The target was a DUF943 family protein from Enterobacterales.

Target sequence: MLVIFVSAVWWLSKPTEIIAAHGKSILLVKHFPYFKSQKIAWWEANKDMLKEKYGLPVTDEEGFYTVYILDYGDGYRVNRGTDEDADLLCFDDMKSKANCIEKEPLFRISHSRNIPLSYE

Starting antibody Fv, with heavy (HC) and light (LC) chains each numbered sequentially: VH: EVQLQQSGAELVKAGASVKLSCPASGLTISRENFHWVKQRPEQGLEWIGRIDTLVGQTKFDPKFQGKATITADTSSNTAYLQLSSLTSEDTAVYYCARPRRRGLDYWGQGTTLTVSS VL: DIQMTQSSSSFSVSLGDRVTITCKATEDIDNNLAWYQQKPGSAPRLLISGASTLQTGVPSRFSGSGSGKDYTLSITSLQTEDVATYYCQQHKKYPVTFGGGTKLEIK

Backbone model:
Amino acid sequence: MLVIFVSAVWWLSKPTEIIAAHGKSILLVKHFPYFKSQKIAWWEANKDMLKEKYGLPVTDEEGFYTVYILDYGDGYRVNRGTDEDADLLCFDDMKSKANCIEKEPLFRISHSRNIPLSYE
Amino acid sequence: EVQLQQSGAELVKAGASVKLSCPASGLTISRENFHWVKQRPEQGLEWIGRIDTLVGQTKFDPKFQGKATITADTSSNTAYLQLSSLTSEDTAVYYCARPRRRGLDYWGQGTTLTVSS
Amino acid sequence: DIQMTQSSSSFSVSLGDRVTITCKATEDIDNNLAWYQQKPGSAPRLLISGASTLQTGVPSRFSGSGSGKDYTLSITSLQTEDVATYYCQQHKKYPVTFGGGTKLEIK
């Protein structure tokens, strides 16, 4: 039960699912890896696809970019007032009033021409 | 205790740019919303915009699009307002403020900006 | 954008008066309304949020009421320290907007 159970739970873990990209710097996901090394490996394995498919990230004129990976959580919901901005992040690129998620940061990638890749 | 200790008065020539600072103490700014508010002499309050420091998202009053840039630096625990192409209309006191719940309950003391010709 | 109108720019008042300051929004703001007090040379101070929720340290002589588009700030026994300019502010949606302010002046 013991080793087999642990292996089966790990094997049944769902792969990371990309739900949406917003503002060319924000990525919403499900089932993001728990450990930092796995998060880095996922980013490195997917960064070219993310650029091709979602145009993420966009570098500024200084060559700097930041990518924010957030948990999709319970999904989009309606923000009923700006006070909810303390707990919600809302996206203006959506037509629906249900355009906000709970703020659940998972990972951040930063890079510039003069500074090595930073993972947080 | 939360304090927003804004930078001192600035005198800047028209056409130049200025960057006003709002160092914070008593909180870590990595998950905060910071607002900037303008008040011209003998005038009311004008909302400029805000930054959500978690993801660097900004929102602005349309009147300040292209005029104002709002940034934050988590390593120095400081929010910034940059104003470009200064004119006499930019002479004002500039406040930084932070919401807690349902309103801006922490305010800096304000920075007076004077734009000279 | 939601515009906020305070109908009077100033009131002449006497100590001990009951003072009522009104604020009107161009659309329903669902009690997403704050009131601020500002004295000369100082930053605004939040008095009331959510139309009626009194902030910590604000004297109980201050109250807020209203709904929909129409809101009021009341002071039931004016004190000398209450002589200031009062602003309403909607926090329903961006851009955040303030009323033009109402200044209290002693007769």

Nothing was measured: all structures and effects on binding are model predictions.

## Mutant 1

HC Arg31Glu with HC Asp52Trp sharply weakened predicted affinity. Both original residues had engaged target Lys103, Arg31 through a backbone hydrogen bond and Asp52 through a salt bridge. The mutant could not be placed reliably, perhaps because neither replacement could reproduce those bonds.

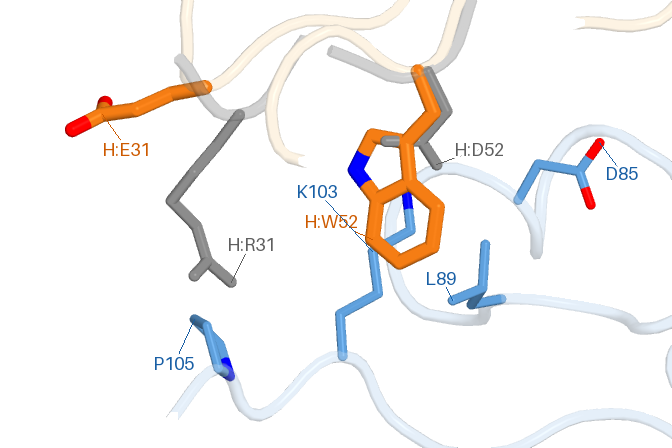
HC Arg31Glu and Asp52Trp overlaid on the earlier pose near target Leu89, Lys103 and Pro105, with old side chains gray, new ones orange and target residues blue. Each close-up shows one of several predicted models, with close polar atoms joined by dashes; the text goes by what most predictions agree on, which may be fewer bonds.

## Mutant 2

With HC Val55Pro, Arg102Leu and Gly103Ile, predicted binding worsened greatly. In CDR-H2, Val55 had nestled against target Ile26, Tyr68, Leu70 and Leu89. In CDR-H3, Arg102 had paired with target Asp83, which Gly103 only grazed. No dependable pose emerged; lost charge pairing or distorted loops could have been responsible.

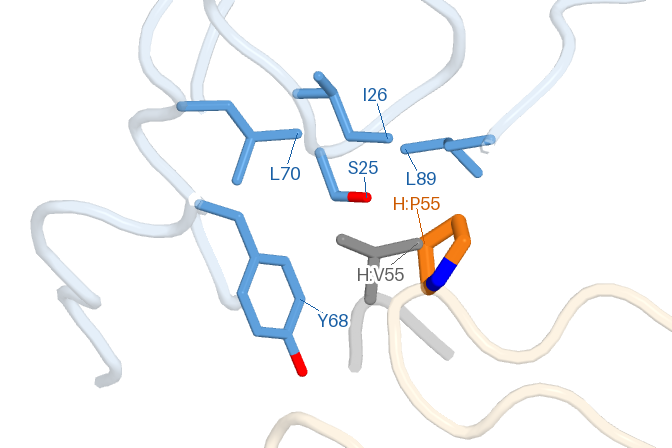
HC Val55Pro beside target Ile26, Tyr68, Leu70 and Leu89.

## Mutant 3

HC Asp52Glu with LC His91Tyr was a predicted gain for binding. The longer HC Glu52 kept the salt bridge to target Lys103 and added packing against Lys103 and Leu89. LC Tyr91 preserved the backbone hydrogen bonds to target Thr82 and also rested against Asp83. Both swaps apparently extended the contact surface while retaining polar bonds, and this became the working design.

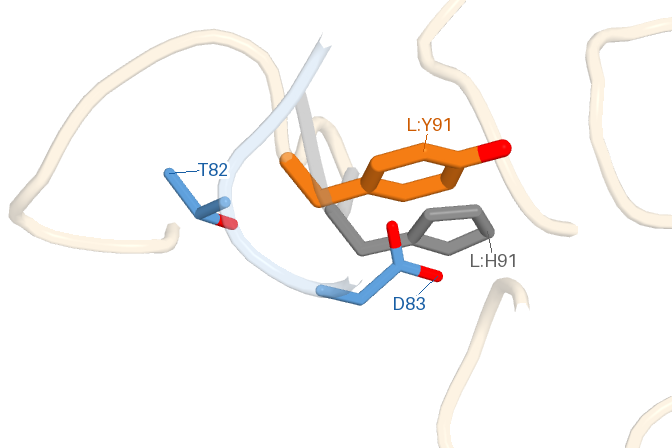
LC His91Tyr beside target Thr82 and Asp83.

## Mutant 4

For HC Thr28Ser, HC Pro99Leu and LC Asn32Phe, predicted binding got worse. HC position 28 made no stable contact either way, while Leu99 lost proline's packing against target Asp83. LC Phe32 lay against target Gly81 but could not replace asparagine's hydrogen bond to the Arg80 backbone. The pose moved, and the swaps were dropped.

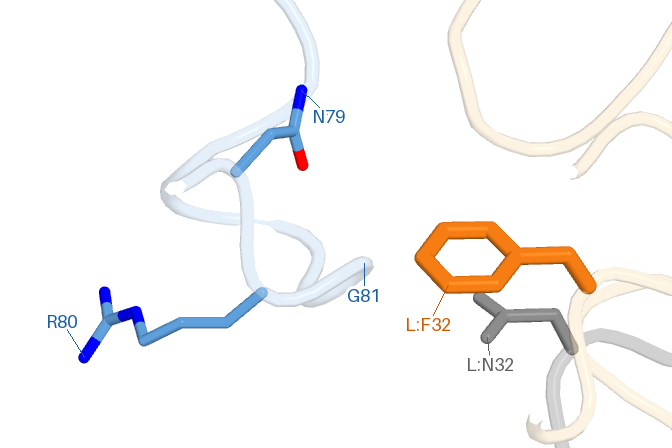
LC Asn32Phe beside target Asn79, Arg80 and Gly81.

## Mutant 5

The modelled interaction of the HC Arg31Gln, Pro99Leu and Gly103Pro mutant lost much strength against the working design. Arg31 had bonded to the target Lys103 backbone and leaned on Pro105; the shorter glutamine only brushed them. Neither CDR-H3 replacement held contact with target Asp83, and in the shifted pose LC Tyr91 lost its hydrogen bonds to target Thr82.

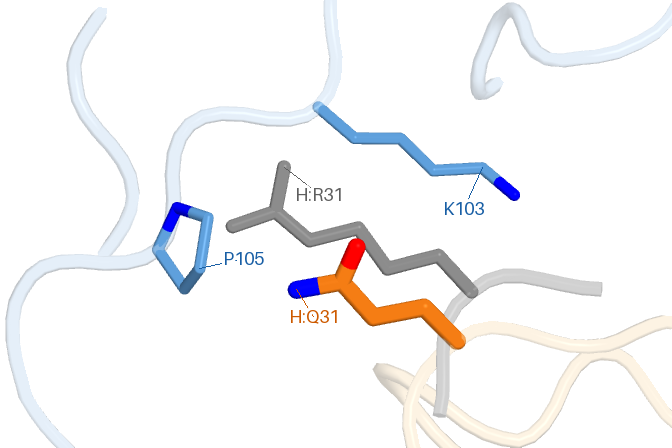
HC Arg31Gln beside target Lys103 and Pro105.

## Mutant 6

Introduced into the working design, HC Glu52Lys, HC Lys59Arg and LC Tyr91Ser produced a large predicted loss in binding. HC Arg59 kept the salt bridge to target Asp92, and LC Ser91 kept tyrosine's contacts. The charge reversal was therefore the likeliest cause: HC Lys52 abandoned target Lys103 and Leu89 for Glu84, which HC Arg102 no longer engaged.

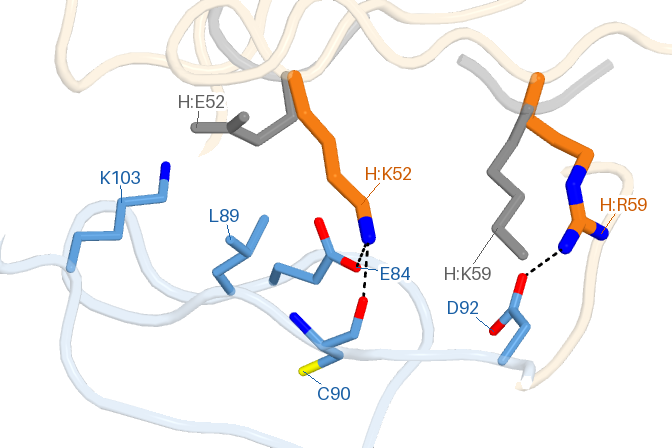
HC Glu52Lys and Lys59Arg among target Glu84, Leu89, Asp92 and Lys103.

## Mutant 7

LC Asn32Asp with LC Tyr94His weakened predicted affinity. Aspartate, lacking asparagine's amide donor, lost the hydrogen bond to the target Arg80 backbone, and the smaller histidine lost tyrosine's packing against target Thr82. The pose also shifted, and neither swap was kept.

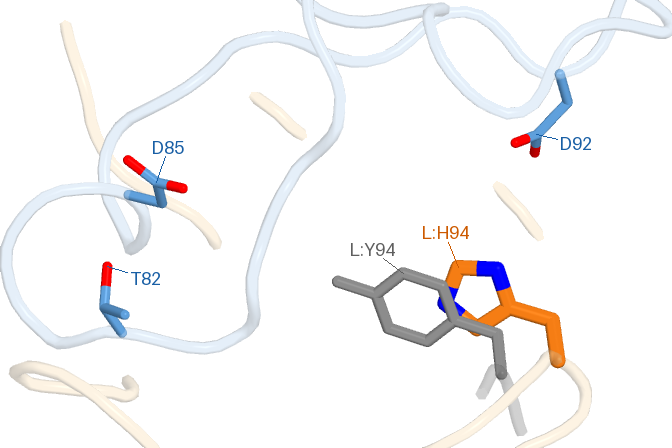
LC Tyr94His near target Thr82, Asp85 and Asp92.

## Mutant 8

With LC Tyr94Trp alone, predicted binding improved. Tyrosine had rested against target Thr82, whereas the broader indole covered both Thr82 and Asp83. HC Arg100 and Arg102 also gained backbone hydrogen bonds to target Ala86 and Glu84, respectively, suggesting that the larger ring helped seat this target loop against CDR-H3. The swap joined the working design.

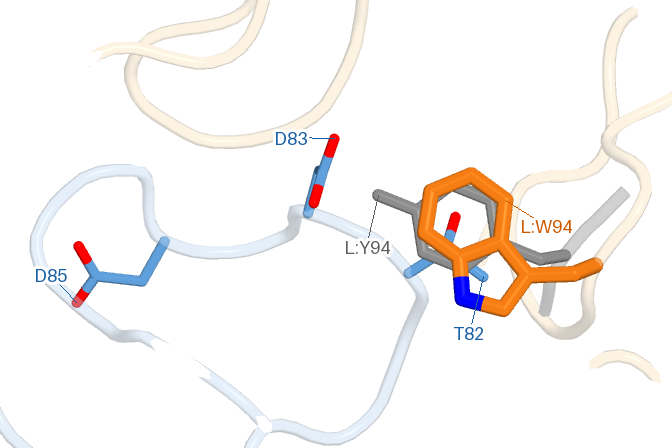
LC Tyr94Trp near target Thr82, Asp83 and Asp85.

## Mutant 9

HC Leu54Met, Arg100Asp and Leu104Gly together amounted to a predicted gain. Flexible Met54 retained leucine's contacts with target Lys103 and Pro105 and also reached Leu70 and Leu89. Asp100 gave up arginine's bonds to target Ala86 and Asp87, and HC position 104 had no lasting contact before or after. Fuller hydrophobic packing may have outweighed the lost bonds, although no swap was isolated. All three were carried forward.

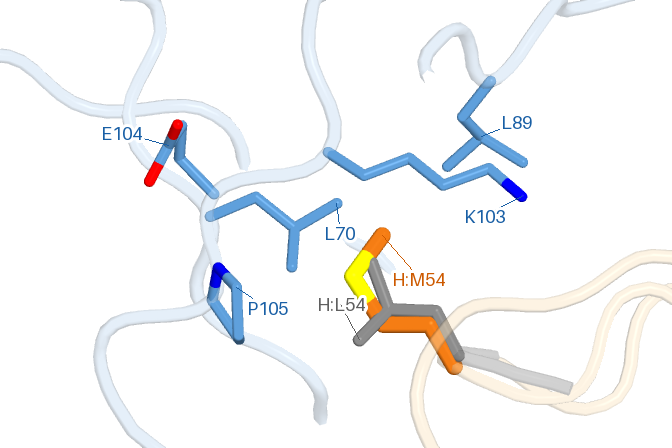
HC Leu54Met among target Leu70, Leu89, Lys103 and Pro105.

## Mutant 10

In the case of HC Glu32Ile, Asn33Glu and Asp100Val, predicted binding got much worse. Asn33 in CDR-H1 had packed against target Asp83 and hydrogen-bonded to Lys103. Glutamate did neither, possibly repelled by Asp83, and the other two swaps removed only glancing contacts. The pose moved, and HC His35 also lost its hold on target Asp83.

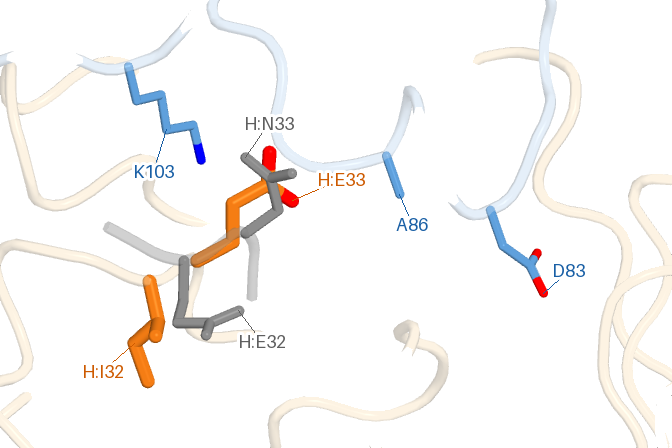
HC Asn33Glu and Glu32Ile near target Asp83, Ala86 and Lys103.

## Mutant 11

The HC Asn33Asp and Pro99Val mutant fell far below the working design in modelled interaction strength. No credible pose was obtained. Pro99 had only skimmed target Asp83 and Ala86, so a second acid failing at HC position 33 again suggested repulsion from Asp83, although altered CDR-H3 shape could also have contributed.

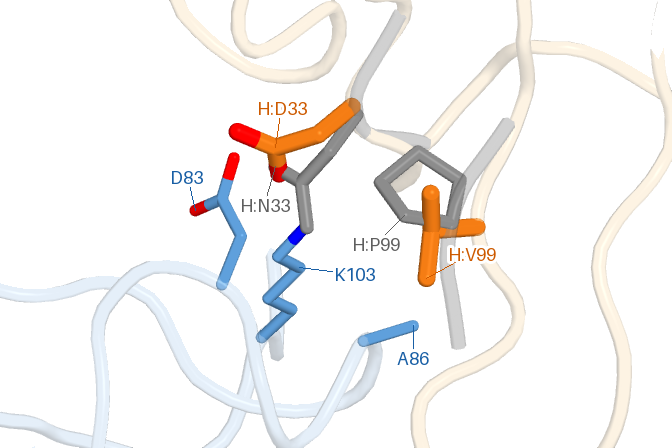
HC Asn33Asp and Pro99Val overlaid on the earlier pose near target Asp83, Ala86 and Lys103.

## Mutant 12

Restoring three starting residues, HC Met54Leu, LC Tyr91His and LC Trp94Tyr produced a predicted loss in binding. HC Leu54 no longer reached target Leu70 or Leu89. LC His91 kept the backbone bonds to target Thr82 but lost packing against Gly81 and Glu84, and LC Tyr94 lost contact with target Asp83. This supported the value of the earlier swaps as a group.

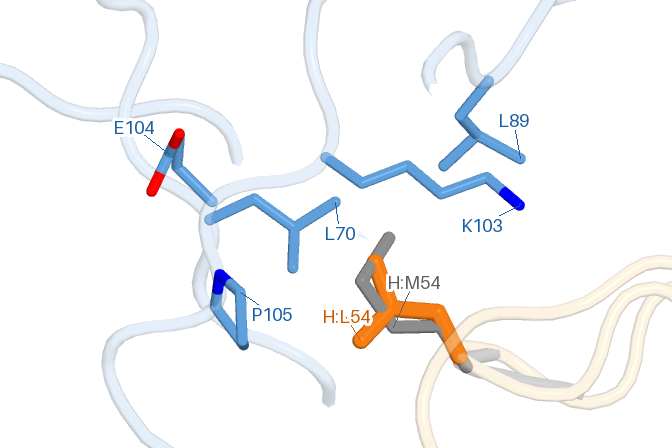
HC Met54Leu among target Leu70, Leu89, Lys103 and Pro105.

## Mutant 13

HC Arg50Trp with HC Arg102Phe severely weakened predicted affinity. The arginines had formed salt bridges with target Asp83 and Asp85, respectively. The mutant had no reliable pose, consistent with neutral aromatics leaving the acidic loop without its counter-charges.

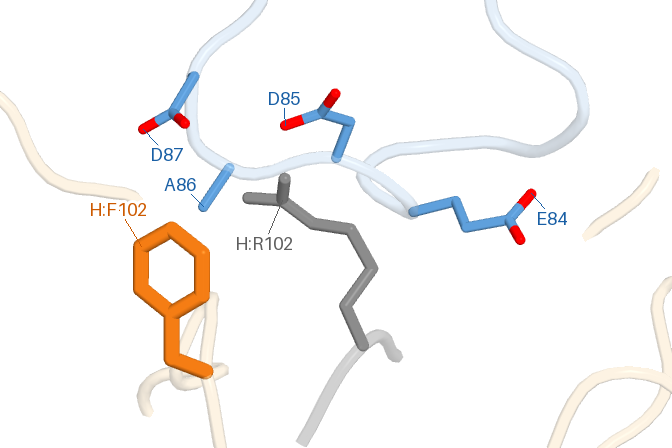
HC Arg102Phe overlaid on the earlier pose near target Glu84, Asp85, Ala86 and Asp87.

## Mutant 14

With HC Val55Asn alone, predicted binding worsened markedly. Valine had filled the patch formed by target Ile26, Tyr68, Leu70 and Leu89, whereas asparagine only grazed Ser25 and Leu89. The pose shifted, and HC Asn33 lost both its partners. A polar amide appeared ill suited to this hydrophobic site.

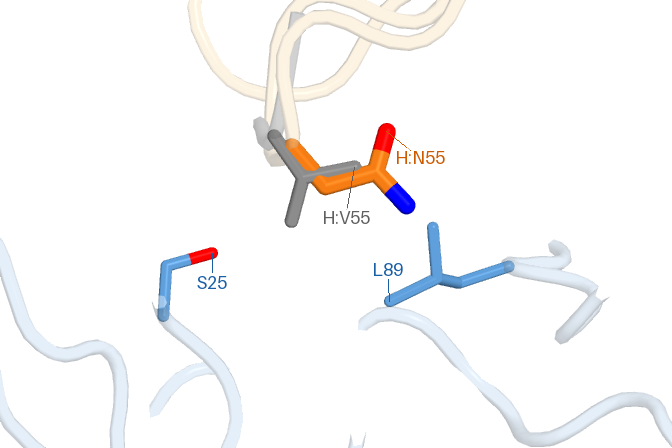
HC Val55Asn near target Ser25 and Leu89, with the previous binder overlaid on the new pose.

## Final design and target preferences

Mutant 9 was the best overall, with a confidently modelled interface and far better predicted binding than the start. It carried HC Asp52Glu, Leu54Met, Arg100Asp and Leu104Gly, plus LC His91Tyr and Tyr94Trp.

Final sequence: VH: EVQLQQSGAELVKAGASVKLSCPASGLTISRENFHWVKQRPEQGLEWIGRIETMVGQTKFDPKFQGKATITADTSSNTAYLQLSSLTSEDTAVYYCARPDRRGGDYWGQGTTLTVSS VL: DIQMTQSSSSFSVSLGDRVTITCKATEDIDNNLAWYQQKPGSAPRLLISGASTLQTGVPSRFSGSGSGKDYTLSITSLQTEDVATYYCQQYKKWPVTFGGGTKLEIK

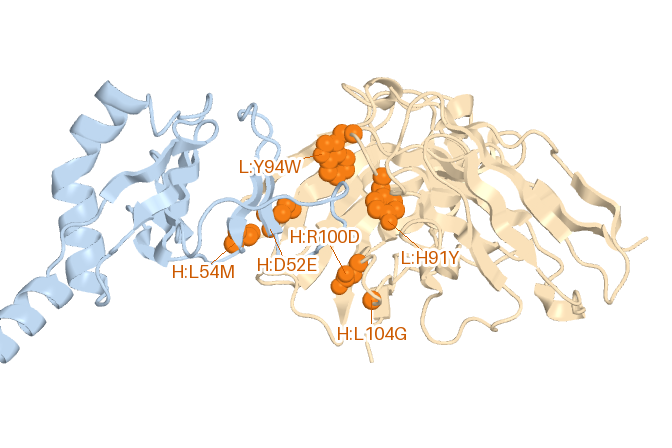
The final complex, with the target pale blue, the binder pale orange and side chains differing from the start as orange spheres.

The predictions favored nonpolar side chains over the target's hydrophobic strands around Leu70 and Leu89: compact valine at HC 55 and longer methionine at HC 54. Around target Lys103, they favored glutamate at HC 52, arginine at HC 31 and neutral asparagine at HC 33, while HC Lys59 supplied a positive partner for target Asp92.

Along the target's acidic loop, the preferred arrangement paired HC Arg50 and Arg102 with Asp83 and Asp85, placed large aromatics at LC 91 and 94, and kept an amide donor at LC 32 for the Arg80 backbone.

The clearest thing to avoid was asparagine at HC 55. Acids at HC 33, lysine or tryptophan at HC 52, and replacement of HC Arg31, Arg50, Pro99 or Arg102 also accompanied predicted losses, though only in combination with other swaps.